Shaping a nanobody against a bacterial glucose-6-phosphate isomerase

A phenylalanine closes the sequence of our target, a bacterial glucose-6-phosphate isomerase, and all three binding loops (CDRs) of the starting nanobody reach it. The structures and outcomes described here are all computed, and none comes from an experiment.

Target: MNTLSQKSGLPISWDQKKEMILCGEDMQPRECRPDIRRRTDMLDVLYDKRALGIDELYYMYRGLSLAEDSKEIAEAGLRYDITAIRPGLLGCEFVKTAGHYHPLKPETGVTWPEVYEVLSGRAHYLLQRRKSEQPDEIDAVLLISALPGEKVLIPPGFGHITINAGNDFLIMSNWVAEGFESVYEPVRQMQGGAFYALKDNGGIKFVPNRNYSSLPSLNICPVEPIDQFMLVKDIQMYNIFKENKEALRFLTNPEDYGAVFANYLAKLTLF

Starting nanobody: QVQLQESGGGLVQAGGSLRLSCAASGNTADINNMGWYRQAPGKEREFVAAINKKGTTYYADSVKGRFTISRDNAKNTVYLQMNSLKPEDTAVYYCASNFGLYWGQGTQVTVSS

The two are predicted to dock like this:
Amino acid sequence: MNTLSQKSGLPISWDQKKEMILCGEDMQPRECRPDIRRRTDMLDVLYDKRALGIDELYYMYRGLSLAEDSKEIAEAGLRYDITAIRPGLLGCEFVKTAGHYHPLKPETGVTWPEVYEVLSGRAHYLLQRRKSEQPDEIDAVLLISALPGEKVLIPPGFGHITINAGNDFLIMSNWVAEGFESVYEPVRQMQGGAFYALKDNGGIKFVPNRNYSSLPSLNICPVEPIDQFMLVKDIQMYNIFKENKEALRFLTNPEDYGAVFANYLAKLTLF
Amino acid sequence: QVQLQESGGGLVQAGGSLRLSCAASGNTADINNMGWYRQAPGKEREFVAAINKKGTTYYADSVKGRFTISRDNAKNTVYLQMNSLKPEDTAVYYCASNFGLYWGQGTQVTVSS
């Protein structure tokens, strides 16, 4: 297992026995306490709501930083989080996040984006865009699979689900604008995302969720770097803020970056 | 289910060439693309190249200009032509479908100086 400190650039480690992130003394907050997503909180998004399994599915460590960076990050209106997602199955479905959309940024017509970096394990990001405010009509579905050091941008308009189909904890980080709440209800109304990731002999089978009345084909995409945002494999995503925080402006001012988001989506779907 | 079988690995001198093959079997209708990853001792697995059904290719920067991926759709087989090999290309090369939804067992490539 690669060290979290090497991948993140932060003095953090993974305690395999306690299944938790340990924060070094230079971190804020000093004690890393996660929000816990439990299986019983997710019954409305599972392939089989009666599936038995372990209770604690993933741990969300919100608002982490070096203590020296905390004030500047807050003044920029940003938040850095780390999520640890348990491996395993709920019935035949791989453990996943609940799934959500982001709301509109006031007076812009654009929803808040997000960007992830994989720190350990392998992530499968299922991105879906509603045709309208109705939960059941989807006009785009993308699957992006990422390895440690790779970044995945969730552009405006897309909700997302992260799937852990590996044998170890998946640990990932994100940057996001502070001050909005995620919107879970459309995904809950549909009993999950556009597709379920089910175990198949030797791999992963994505099965469409028939509760969606309009569902396009799953578009299987590469990880696409974005040089303008410094979203490249060799740069630790936390350190983008320290090196050039203007590269993260797309998170707080997404309305200024429509052409960049459109180009990103075009490159993903060209393949 | 999809099964992937690599072949063509071996020992080669620096500056030399090798050609890897990967044959897919099973439920191949669901394969949108096939490609190669590699893993050197003590390093993380990394992307090398991929090709889709239309022949569109995608390469890692470290191999552009030296490696060429191609496919034979009738045989569900992809090929990786590796030219101008360097010692740092030494790795186990893994075939993957759909960016890693299914994996092969791997084939060793060793480049000696």

Residues are numbered straight along each chain, without an antibody scheme. That phenylalanine is the target's F271, which forms a largely nonpolar patch with I220, C221 and P222. The nanobody's CDR3 also meets the target stretch from D200 to F206. Each variant is made from, and compared with, the best design so far, called the template. Mutations are always in the nanobody.

Q: In CDR1, N33 rests against the target's F271. What does N33S do?

A: The variant comes out far behind in the prediction. Serine still touches F271, so the contacts do not explain the size of the loss.

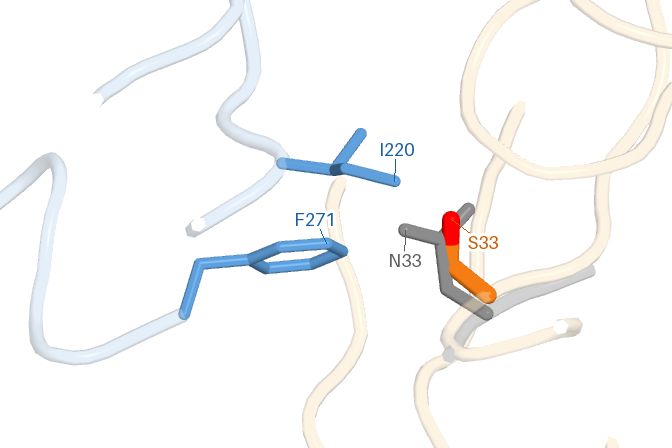
N33S near target I220 and F271, with the old side chain gray, the new one orange and target residues blue. Here and below, any dashes link polar atoms that lie close in one sampled model; the discussion ignores those that don't recur across predictions.

Q: In CDR3, N98 touches target I220, while F99 lies across I220, C221, P222 and F271. What happens with N98F and F99Y together?

A: The modelled interface deteriorates sharply, and the nanobody can no longer be placed reliably. Both mutations add bulk, which may crowd the patch, but their effects cannot be separated here.

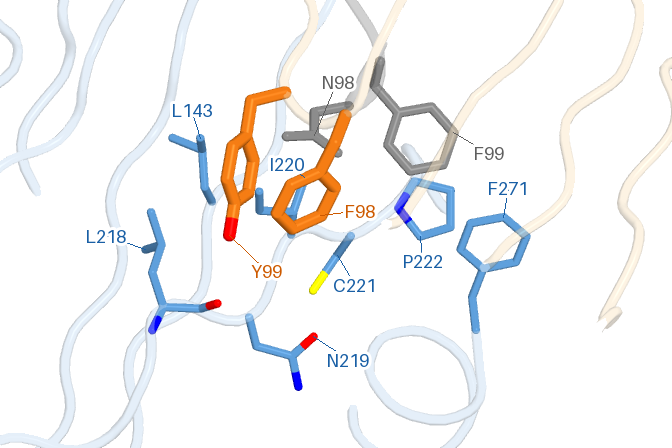
N98F and F99Y laid onto the template's pose, near target I220, C221, P222 and F271.

Q: What about N98W alone, replacing the small amide beside target I220 with a double ring?

A: By the model, this variant is much less likely to bind. It finds no dependable position on the target, suggesting that the space beside I220 does not suit a large hydrophobic group.

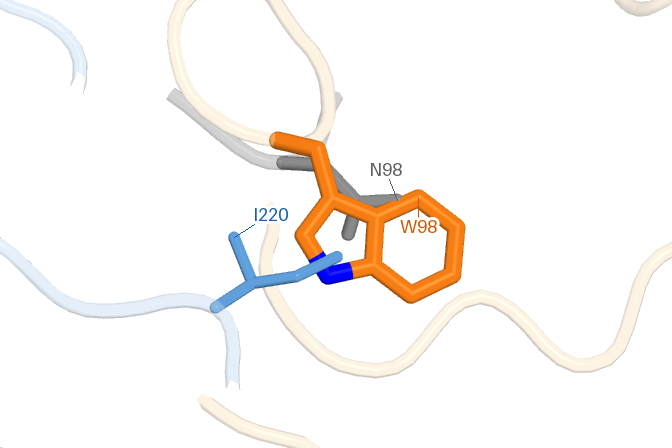
N98W laid onto the template's pose, beside target I220.

Q: F99W enlarges the ring that spans target I220, C221, P222 and F271. How does it fare?

A: The modelled interaction gets much weaker, and the binding arrangement becomes uncertain. Phenylalanine probably matches the shape of this patch in a way that the broader tryptophan cannot.

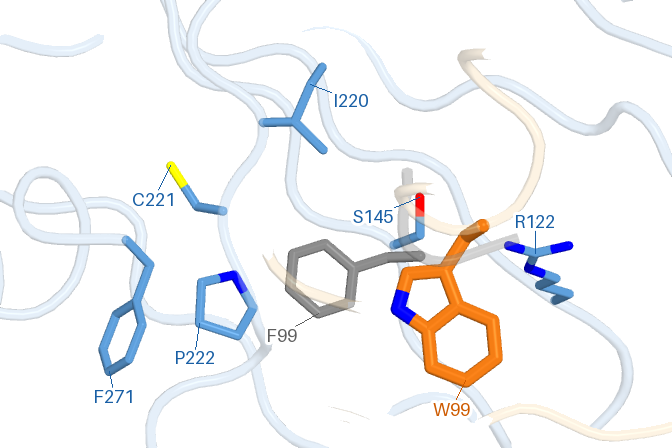
F99W with target R122, S145, I220, C221, P222 and F271.

Q: Y58 in CDR2 touches target P222 and F271 and hydrogen-bonds to the V223 backbone. Y102 in CDR3 hydrogen-bonds to target D200 and lies along G202 and G203. What do Y58F and Y102D do together?

A: They fall far behind in the prediction. The new F58 keeps its packing but has no hydroxyl for the hydrogen bond, and D102 makes no lasting contact. The nanobody's L101 also loses target I204, and its Q1 rearranges its hydrogen bonds. Repulsion between the new aspartate and target D200 is plausible, though neither mutation is isolated.

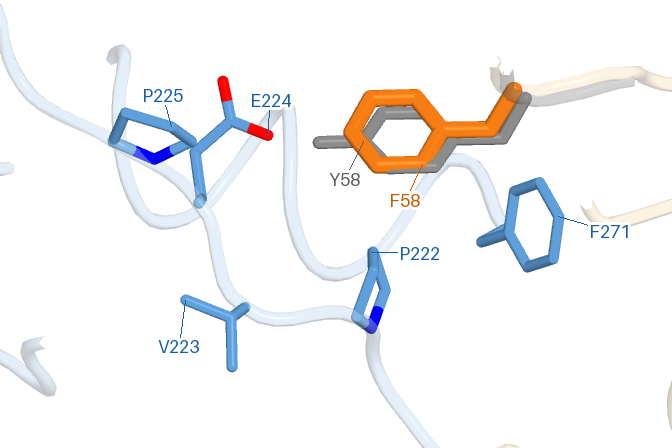
Y58F with target P222, V223, E224 and F271.

Q: T56 in CDR2 only grazes target F271. What comes of T56R?

A: The modelled interface improves, and this variant becomes the template. Arginine lies against both L270 and F271 of the target, and the nanobody's N52 gains a hydrogen bond to the F271 backbone. The likely advantage is reach, since arginine's long carbon stem can cover nonpolar surface that threonine falls short of.

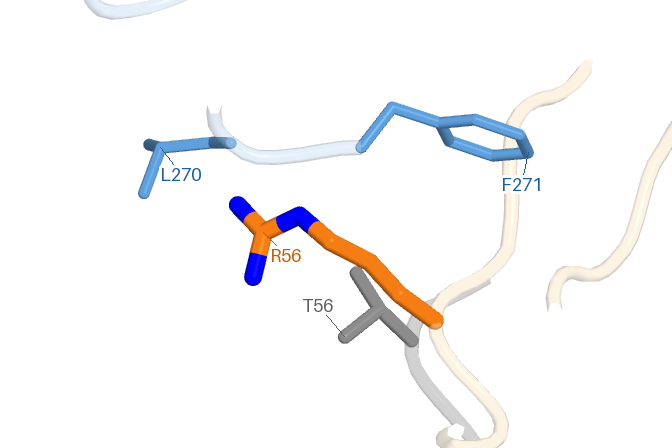
T56R beside target L270 and F271.

Q: L101 in CDR3 nestles against target L143, I204 and F206, with a backbone-to-backbone hydrogen bond to I204. Its neighbor Y102 bonds to target D200 and covers G202 to I204. What about L101Y with Y102F?

A: The pair is far less likely to bind, by the model, and no trustworthy placement emerges. Extra bulk at 101, the missing hydroxyl at 102, or both could be responsible.

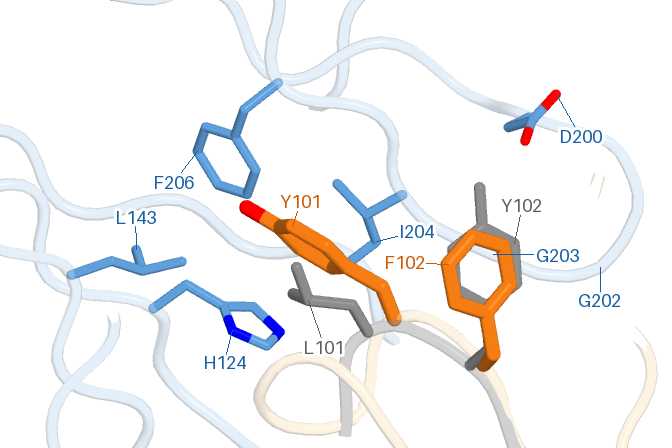
L101Y and Y102F laid onto the template's pose, near target L143, D200, I204 and F206.

Q: What does L101Y do by itself, where leucine meets target L143, I204 and F206?

A: It too lands far behind in the prediction, with no settled position on the target. This mutation is therefore enough for a large loss, probably because the rigid ring is too big for the space.

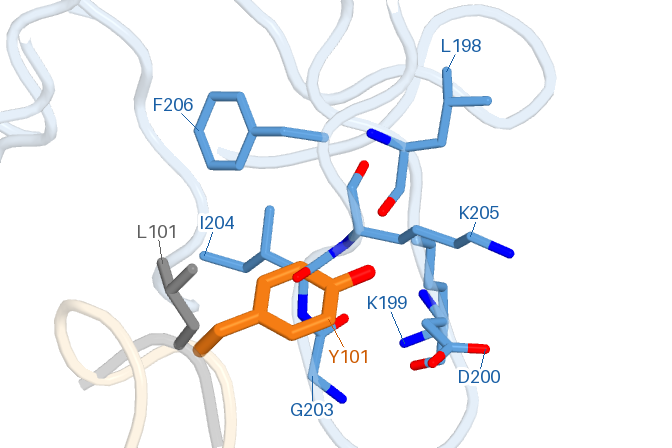
L101Y laid onto the template's pose, near target D200, I204, K205 and F206.

Q: N33 in CDR1 and N52 in CDR2 both touch target F271, and N52 bonds to its backbone. What follows from N33W plus N52W?

A: The modelled interaction weakens greatly, leaving the nanobody's placement in doubt. Two tryptophans may overcrowd the surroundings of F271, although either could be the main cause.

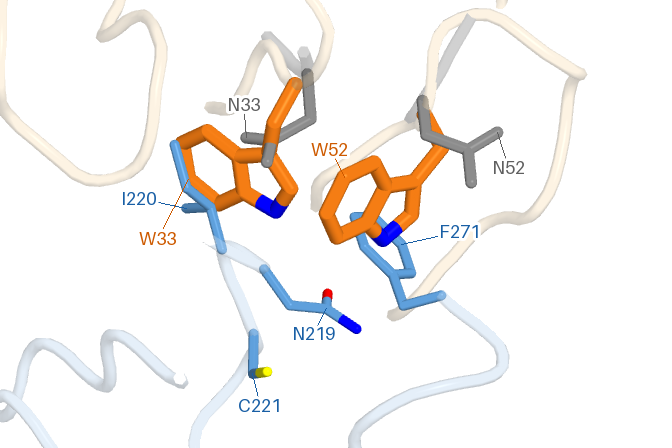
N33W and N52W laid onto the template's pose, near target I220, C221 and F271.

Q: Y102T keeps a hydroxyl but removes the ring that lies along target D200 and G202 to I204. What is the result?

A: The variant comes out behind in the prediction. Threonine has no stable contact with the target and seems too short to reach D200. The nanobody's F99 gains a backbone hydrogen bond with target R122, but its Q1 loses the bond to D200, N52 loses the bond to F271, and R56 slips off F271.

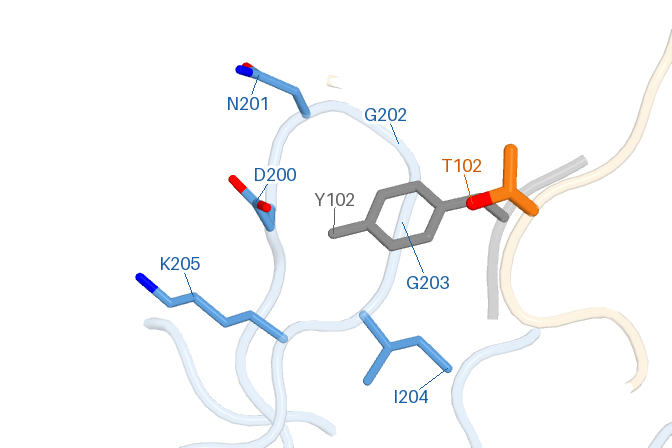
Y102T beside the target stretch from D200 to K205.

Q: The nanobody's R56 covers target L270 and F271, and its N98 touches I220. How do R56Q and N98L fare together?

A: The modelled interface deteriorates badly, and no reliable arrangement remains. This fits the other hydrophobic replacements at 98, but the loss of arginine may also contribute.

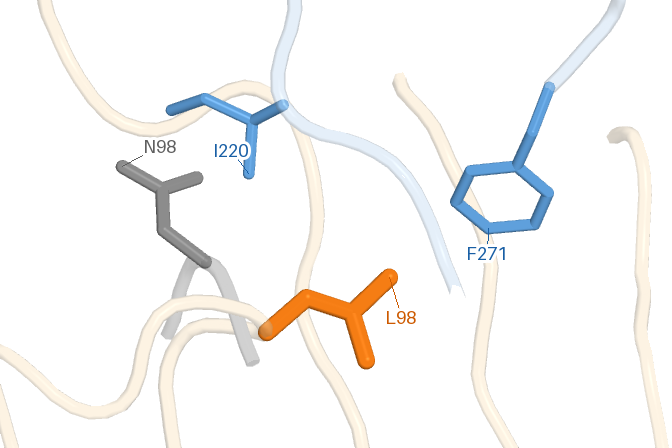
N98L laid onto the template's pose, with target I220 and F271.

Q: R56W swaps the flexible arginine on target L270 and F271 for an aromatic group. What changes?

A: Binding becomes less likely, by the model. Tryptophan keeps L270 but loses F271, perhaps because a stiff ring cannot adjust to meet both.

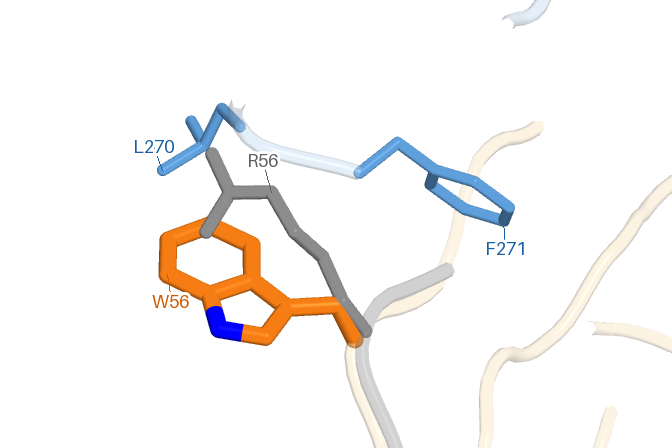
R56W beside target L270 and F271.

Q: D30 in CDR1 has no regular contact with the target, while Y58 in CDR2 touches target P222 and F271 and bonds to the V223 backbone. What do D30S and Y58K bring?

A: The modelled interaction gets stronger, and both mutations join T56R in the template. The new S30 stays clear of the target. K58 keeps the packing and trades the V223 hydrogen bond for a salt bridge with target E224, while the nanobody's N52 loses its bond to F271. The charge pair is the likeliest explanation, but a contribution from D30S cannot be excluded.

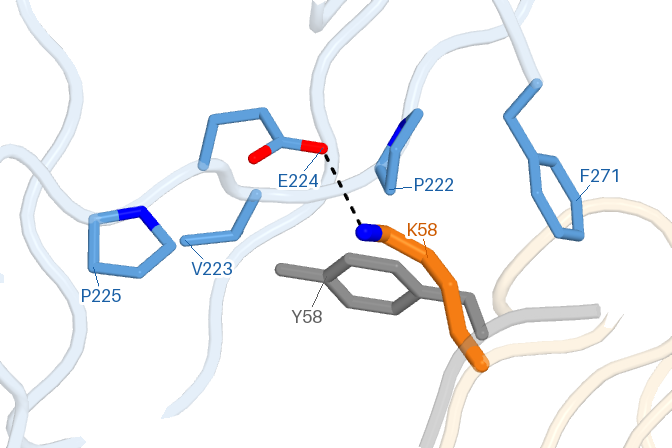
Y58K with target P222, V223, E224 and F271.

Q: L101S shrinks the side chain that meets target L143, I204 and F206. How does the design respond?

A: It comes out about level in the prediction, and the template keeps leucine. Serine gives up the packing but preserves the backbone hydrogen bond to I204, and the nanobody's N32 now rests on target I220. That new contact may compensate, or the backbone may matter more here than the side chain.

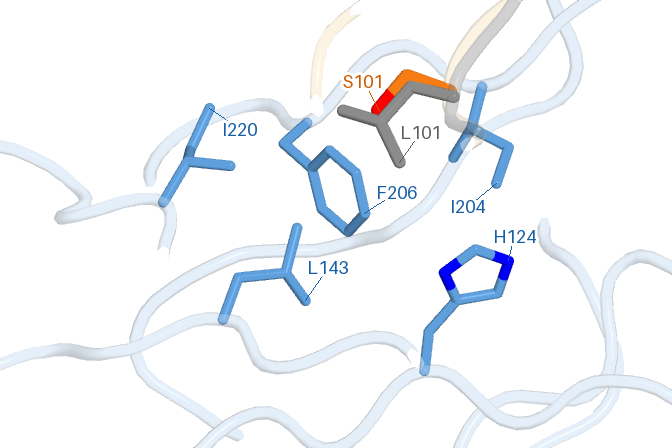
L101S with target H124, L143, I204, F206 and I220.

Q: In the template, N32 of CDR1 just brushes target I220, and F99 spans I220, C221, P222 and F271. What happens with N32D and F99S?

A: This variant is much less likely to bind, by the model, and cannot be positioned with any certainty. Serine probably leaves the nonpolar patch uncovered, though the added charge at 32 may share the blame.

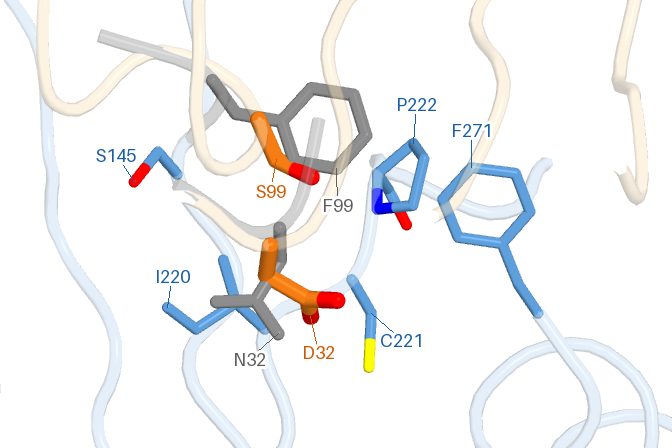
N32D and F99S with target S145, I220, C221, P222 and F271.

The best design overall carries D30S, T56R and Y58K. It comes out far ahead of the starting nanobody in the prediction, and its interface is modelled with confidence.

Final nanobody: QVQLQESGGGLVQAGGSLRLSCAASGNTASINNMGWYRQAPGKEREFVAAINKKGRTKYADSVKGRFTISRDNAKNTVYLQMNSLKPEDTAVYYCASNFGLYWGQGTQVTVSS

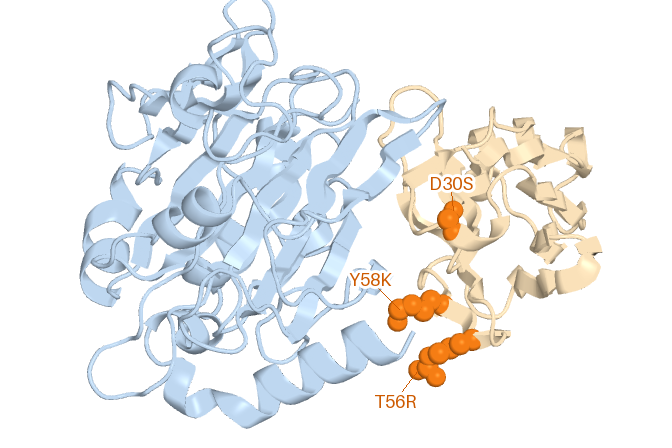
The final complex, with the target pale blue, the nanobody pale orange and the side chains that differ from the start as orange spheres.

The predictions favor a binder that surrounds the target's F271 without crowding it. That means phenylalanine at nanobody position 99, spanning target I220 to P222 and F271, with the compact asparagines kept at 33, 52 and 98. In CDR2 they favor long, flexible, positive side chains: arginine at 56 against target L270 and F271, and lysine at 58, tested only alongside D30S, paired with target E224.

Further along CDR3, they favor tyrosine at 102 to reach target D200, and accept leucine or serine at 101, where the backbone bonds to target I204. The changes to avoid are shortening the side chains at 33 or 102 and putting bigger rings at 56, 98, 99 or 101. Although much of this site is nonpolar, every variant that adds aromatic bulk comes out behind in the prediction.